# Side-chain choices in a minibinder for a Helicobacter GTP cyclohydrolase 1 type 2 homolog

The target is a GTP cyclohydrolase 1 type 2 homolog from Helicobacter, possibly a single domain of it.

Target sequence: MIVKDIYEILDSISPFALQASWDNSGLNIGSLSMSFKQVYISLELDWQVLNCIDEFSLLIVHHPLIFKPLKTLDTNTYPSNLIAQCLKKNIAVIAMHTNFDLTHLNKTFANSLQLEELGFTLESSKEFSLIYINTSKKPIALDSIATHIKNKLKLDVLRYSKGFDFLQSDSRIFITCGSNAPSHCIANKNDCVITGDIKYHDAMIANSNNVSFIDVPHFESEYIFATLLAETLQKSNIQAIIANSHNPFCYI

Its binding site combines helices, loops and strand residues, and faces a helical minibinder of 64 residues.

Starting binder sequence: SKTPLELLIDEVFELQAAGRHDEARALGRVMMARLMTAPPGERRRGARWFERRADRWRERVAAQ

Predicted starting complex, target first:
Amino acid sequence: MIVKDIYEILDSISPFALQASWDNSGLNIGSLSMSFKQVYISLELDWQVLNCIDEFSLLIVHHPLIFKPLKTLDTNTYPSNLIAQCLKKNIAVIAMHTNFDLTHLNKTFANSLQLEELGFTLESSKEFSLIYINTSKKPIALDSIATHIKNKLKLDVLRYSKGFDFLQSDSRIFITCGSNAPSHCIANKNDCVITGDIKYHDAMIANSNNVSFIDVPHFESEYIFATLLAETLQKSNIQAIIANSHNPFCYI
Amino acid sequence: SKTPLELLIDEVFELQAAGRHDEARALGRVMMARLMTAPPGERRRGARWFERRADRWRERVAAQ
Repeated sequence: MIVKDIYEILDSISPFALQASWDNSGLNIGSLSMSFKQVYISLELDWQVLNCIDEFSLLIVHHPLIFKPLKTLDTNTYPSNLIAQCLKKNIAVIAMHTNFDLTHLNKTFANSLQLEELGFTLESSKEFSLIYINTSKKPIALDSIATHIKNKLKLDVLRYSKGFDFLQSDSRIFITCGSNAPSHCIANKNDCVITGDIKYHDAMIANSNNVSFIDVPHFESEYIFATLLAETLQKSNIQAIIANSHNPFCYI
Repeated sequence: SKTPLELLIDEVFELQAAGRHDEARALGRVMMARLMTAPPGERRRGARWFERRADRWRERVAAQ
């Protein structure tokens, strides 16, 4: 098999055409004509993953290794050090990022939260977020939602808005896996945003607009990526090995 | 009737469904840029149309 064969299967599963305009899903390293012996999947490419995968392999990642245009290839610094090693080991890299969020990962993440148990129902999607509405028509405590999520995902940590006691009966929940700014441009007063990597200033803006938030850590919200894609590729008779990327955080 | 952005969205999904991947990818860059830069009224209408087509795609993939 050549890289192009897998590239076309991936494009049929989740079209690269549907990625965000700023994204770099697709072939990141290597060429479509390269031969390979094994397919690996990881959330990230890090040194632990790179040391575990064989030469002459195809690696599929969620997060593009090359996200911003490179001006230099300094082999002592990220990401160029990993790029150089991929080239030396004859490893091609394909990213399945925001297109896969849109078609698969956001819904899988949202389903894992089991918000239906709290009286919320999926209504729609908008701007890459899933939107849940309160069908119970009763206010619900924000800390009850946060505790429910922490338990369902078996999280060591999560963060949520200080100073908000309740979501109202007409409140909506906006969900995006990974990282996002609070969706302040589409979320209204009394709405809630569930995402990761919420920056301090974006949290301050959300509070000022009476938009609450629950910050599910980035790695934990997306780590299911490798399992989900491996299962999907198996339906196309492609066997892939899940390589483990590590959470870059320890929690205390 | 459909707006130019809604017609562009349709064409991207049609090219994708036809297996014309390189053409879909190239036109998809234009589509995604316009979804971000169009005037607010066109952007809201276009975003709804895009999400409807993306939902249809998700359902088709899940049925496979």

The site includes nonpolar target residues such as P15, L18, L102 and F128, alongside polar and charged ones such as D11, S21, K107 and E127. All structures and binding effects described here are computed estimates that have not been checked by experiment.

Each round alters the parent sequence, meaning the best design so far, and is compared with it.

## A24→F + M32→Y

On binder helix 2, A24 grazes target A17, while M32 rests against target L18, Q19, S21 and F128. What happens when both become aromatic?

Predicted affinity falls, and the parent stays. No reliable bound arrangement emerges. The rings may crowd the interface, but neither substitution can be blamed individually.

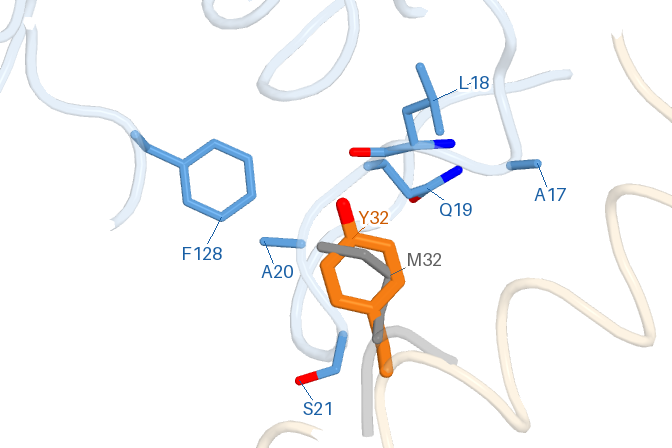
M32→Y overlaid on the parent's pose near target L18, Q19, S21 and F128, with the old side chain gray, the new one orange and target residues blue. These views use one predicted model apiece and draw its polar contacts as dashes; the description keeps to bonds found in a majority of the models.

## Q16→M

Binder Q16, on helix 1, hydrogen-bonds to the side chain and backbone of target D11 and leans on P15. How does methionine compare?

It underperforms in silico and is dropped. Its placement is uncertain, but methionine lacks glutamine's amide, so lost hydrogen bonding is a likely cause.

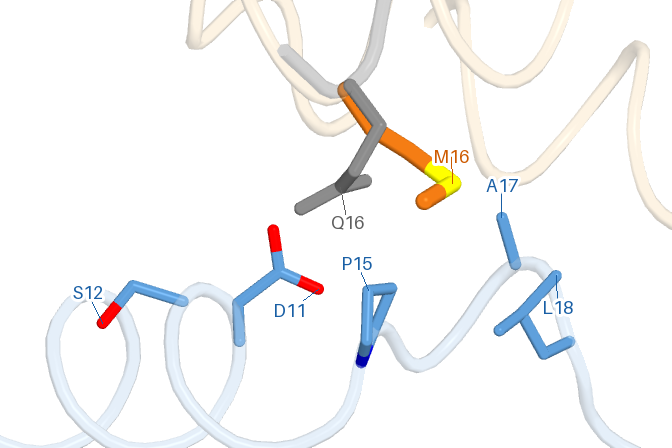
Q16→M beside target D11, S12 and P15.

## A24→I

Binder A24, in faint contact with target A17, now changes alone. What does isoleucine do here?

The predicted effect is negative, so alanine remains. The complex is poorly defined. Both variants that enlarge this residue fare worse, which suggests limited room.

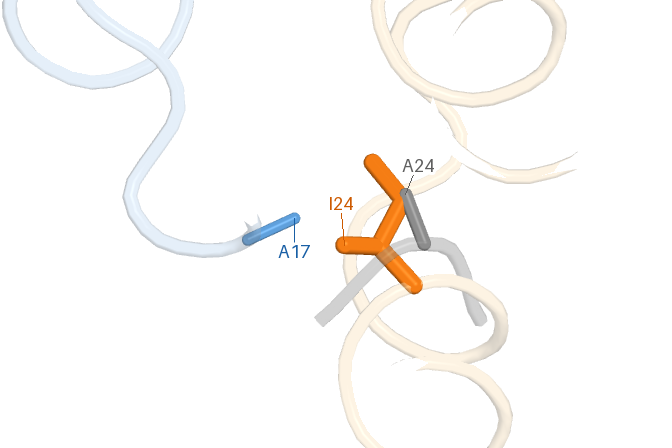
A24→I overlaid on the parent's pose beside target A17.

## Q16→K

Lysine puts a positive charge where binder Q16 hydrogen-bonds to the acidic target D11. Which way does predicted affinity move?

It falls, and glutamine stays. There is no dependable pose to support a salt bridge. Opposite charge may be a poor substitute for the amide's hydrogen-bonding geometry.

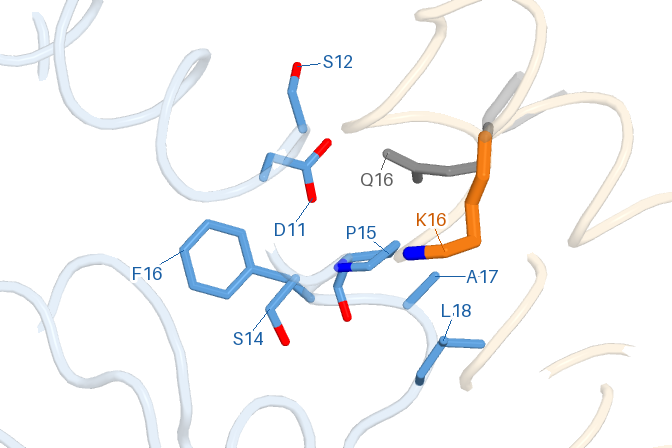
Q16→K overlaid on the parent's pose near target D11, S12 and P15.

## W57→L

On helix 3, binder W57 lies against target P15. How does the smaller leucine fare?

The variant underperforms in silico and is set aside. Its binding mode is unresolved. Aromatic faces often pair well with proline rings, and leucine probably covers less of this surface.

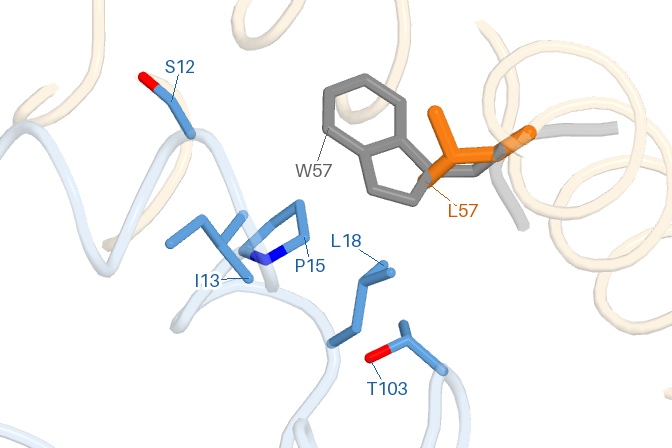
W57→L overlaid on the parent's pose near target S12, I13 and P15.

## Q16→L

Binder Q16 touches nonpolar target P15 as well as D11. What follows from placing leucine there?

Predicted affinity drops, leaving the parent unchanged. Again the binder has no well-defined position. Methionine, lysine and leucine all lack the amide, which points to that group as the useful feature.

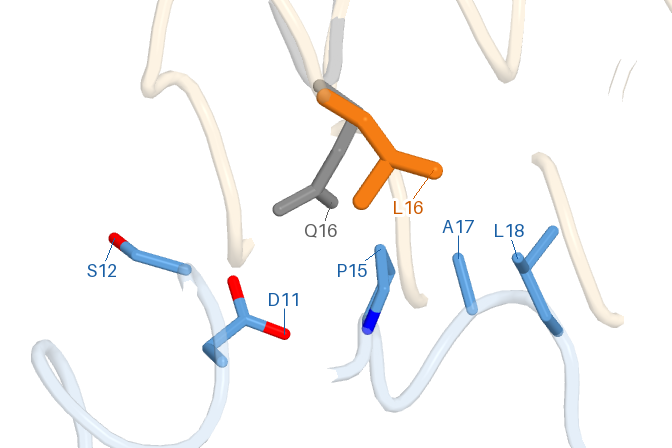
Q16→L overlaid on the parent's pose near target D11, P15 and L18.

## H21→R + M36→E

On binder helix 2, H21 touches and hydrogen-bonds to target D11, while M36 only brushes target S21. What is the effect of charged side chains at both positions?

Predicted affinity rises sharply, and this variant becomes the parent sequence. R21 forms a salt bridge with target D11 and hydrogen-bonds to S12 and the E8 backbone. E36 hydrogen-bonds to the side chain and backbone of target S21, and binder R25 gains a hydrogen bond to target Y7. Arginine's reach and glutamate's acceptor oxygens plausibly suit these polar patches, though their contributions cannot be separated.

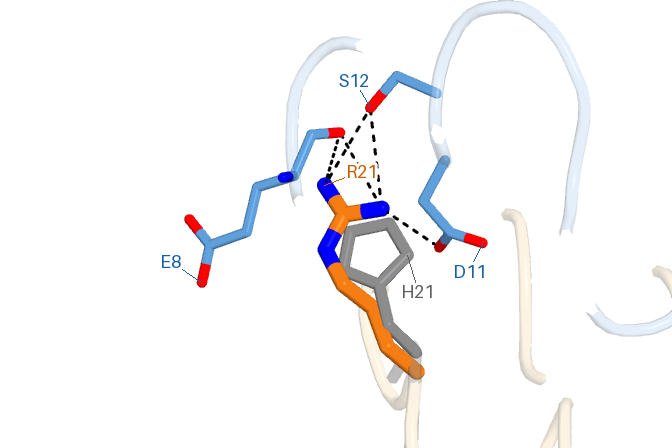
H21→R with target E8, D11 and S12.

## R58→N

Binder R58, on helix 3, hydrogen-bonds to the backbone of target L102 and rests on T103. Does a shorter, neutral asparagine make a difference?

The predicted effect is about neutral, and the parent keeps arginine. N58 hydrogen-bonds to the target T103 backbone, which may offset the lost contacts.

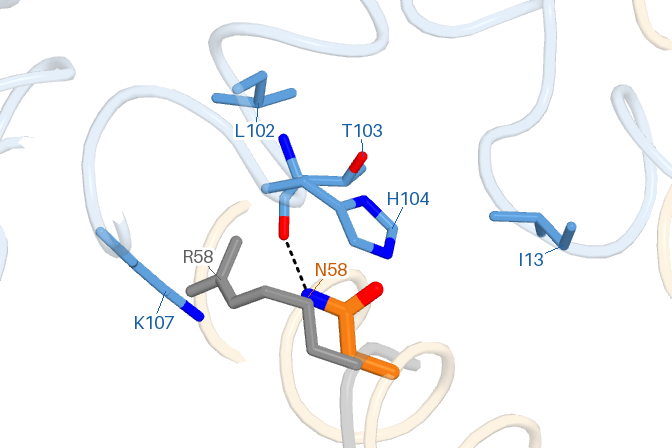
R58→N near target L102, T103 and H104.

## E36→D

Binder E36 hydrogen-bonds to target S21. What happens with the same charge on a side chain one carbon shorter?

The predicted effect is strongly negative, so glutamate is retained. No trustworthy pose results. Aspartate may fall short of the serine, suggesting that reach matters beyond charge alone.

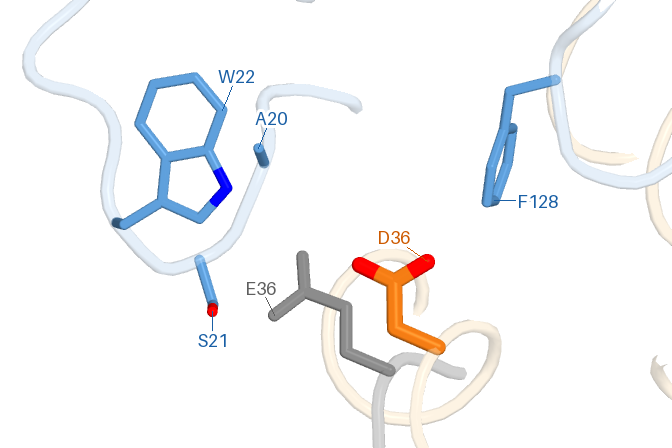
E36→D overlaid on the parent's pose near target A20, S21 and W22.

## G28→M

Binder G28, on helix 2, makes glancing contact with target A17. How does adding a methionine side chain play out?

Predicted affinity falls steeply, and glycine stays. The binder cannot be placed with confidence. The helix probably passes too close to the target to accommodate a long side chain.

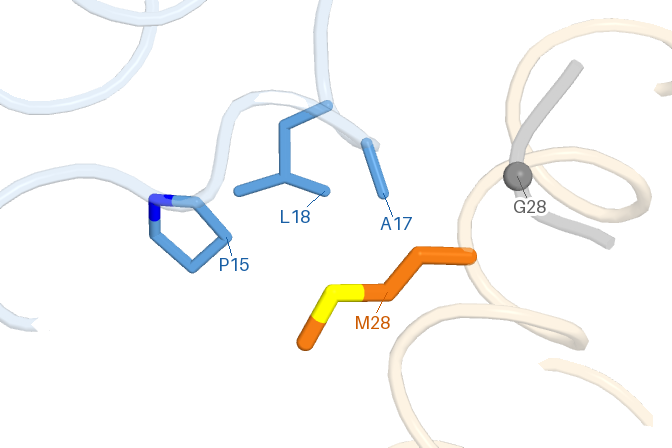
G28→M near target P15, A17 and L18.

## F50→L

On helix 3, binder F50 sits against target L18, L102 and F128. What comes of exchanging its ring for leucine?

This variant outperforms the parent by a wide margin in silico and replaces it. L50 keeps the contact with target L102, which binder A54 now also touches. Binder D55 gains a salt bridge to target K107, and binder R58 trades packing against target T103 for a hydrogen bond to its backbone. Binder M32 loses contact with target S21. The smaller side chain may let helix 3 settle more favorably.

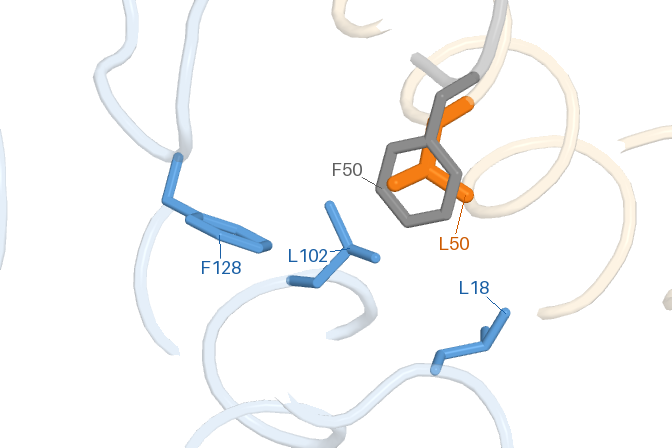
F50→L with target L18, L102 and F128.

## R21→Y + R58→K

Binder R21 engages target E8, D11 and S12, while R58 meets the target T103 backbone and H104. How does the design respond to tyrosine and lysine in their places?

It underperforms badly in silico, and both arginines stay. The modeled binder adopts a different pose, with Y21 against target K162 and G163, and K58 contacting target D165, K189, N190 and N210. Losing the R21 salt bridge may undermine the original arrangement, but this round isolates neither substitution.

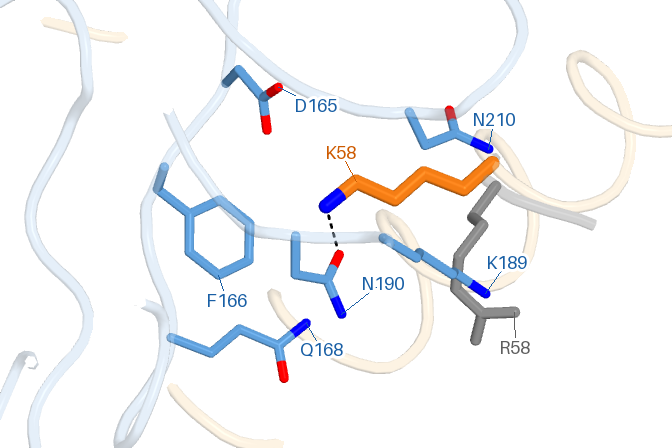
R58→K with the parent binder overlaid on the variant's pose, near target D165, K189, N190 and N210.

## V61→Y

Near the end of helix 3, binder V61 touches target I13. What does the larger tyrosine do?

The predicted effect is positive, and Y61 joins the parent sequence. It lies against target S12 and I13 and hydrogen-bonds to S236, while binder E51 shifts its packing from target S125 to F128. The ring likely extends the contact surface and brings its hydroxyl within reach of a partner.

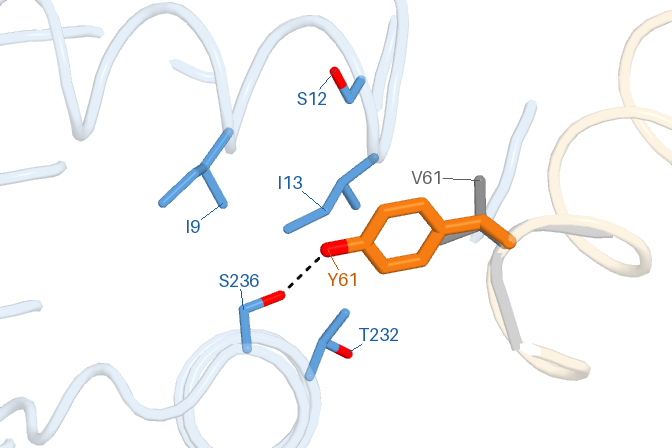
V61→Y with target S12, I13 and S236.

## R43→V

Binder R43, on helix 3, forms a salt bridge with target E127. How does valine perform there?

Predicted affinity declines, so arginine is kept. V43 has no lasting target contact, and binder A47 loses its packing against target F128. Removal of the charge pair is the simplest explanation.

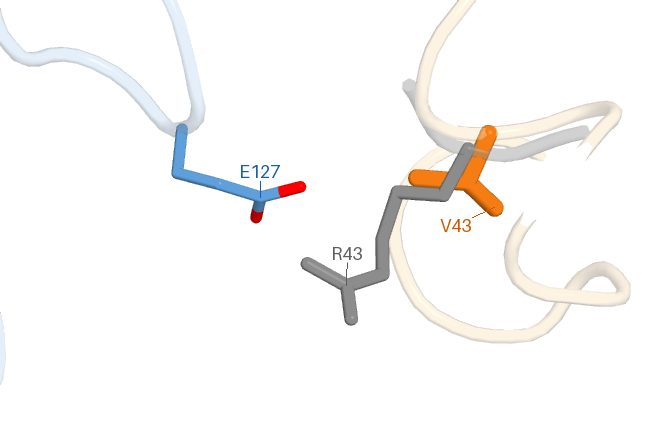
R43→V beside target E127.

## M31→I

On helix 2, binder M31 skims target A17 and L18. What is the result of switching to a branched isoleucine?

The variant underperforms in silico and is not carried forward. I31 makes no consistent target contact. Binder E51 gains a hydrogen bond to the target K126 backbone, but binder L35 loses target F128 and binder R43 loses its salt bridge to target E127. The faint contacts at position 31 do not explain this, so the effect may be indirect.

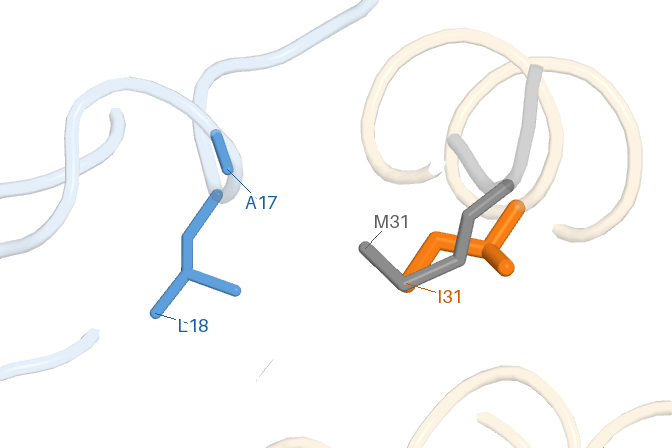
M31→I near target A17 and L18.

## H21→R + M36→E + F50→L + V61→Y

The best design overall carries these four substitutions. It far outperforms the starting binder in silico, and its interface is predicted with confidence.

Final binder sequence: SKTPLELLIDEVFELQAAGRRDEARALGRVMMARLETAPPGERRRGARWLERRADRWRERYAAQ

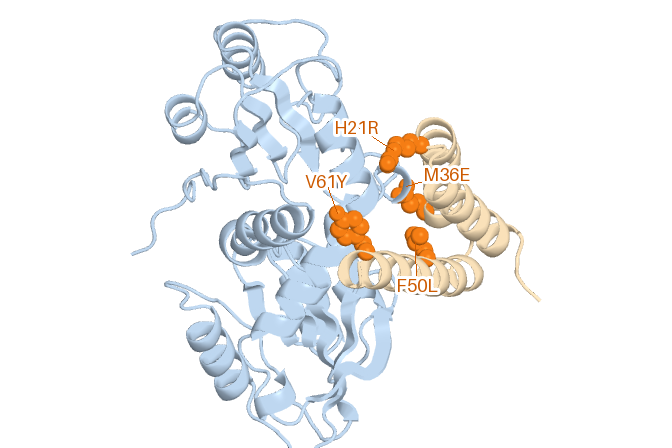
The whole final complex, with the target pale blue, the binder pale orange and the side chains that differ from the start as orange spheres.

## What this target wants from a binder

The predictions favor polar groups with suitable reach: binder Q16 and R21 around target D11, binder E36 at target S21, and binder R43 opposite target E127. The gain from R21 and E36 is seen only as a pair. Position 58 tolerates asparagine, which also bonds to the target backbone.

For packing, the preferred size depends on location. Large aromatics suit binder positions 57 and 61, over target P15 and I13. Leucine is favored over phenylalanine at position 50, which meets target L102 and F128 in the final model. Binder F13 and M32 cover target L18.

The predictions argue against replacing the amide at binder position 16, adding bulk at 24 or 28, putting isoleucine at 31, shortening the acid at 36, removing the charge at 43 or shrinking the aromatic residue at 57.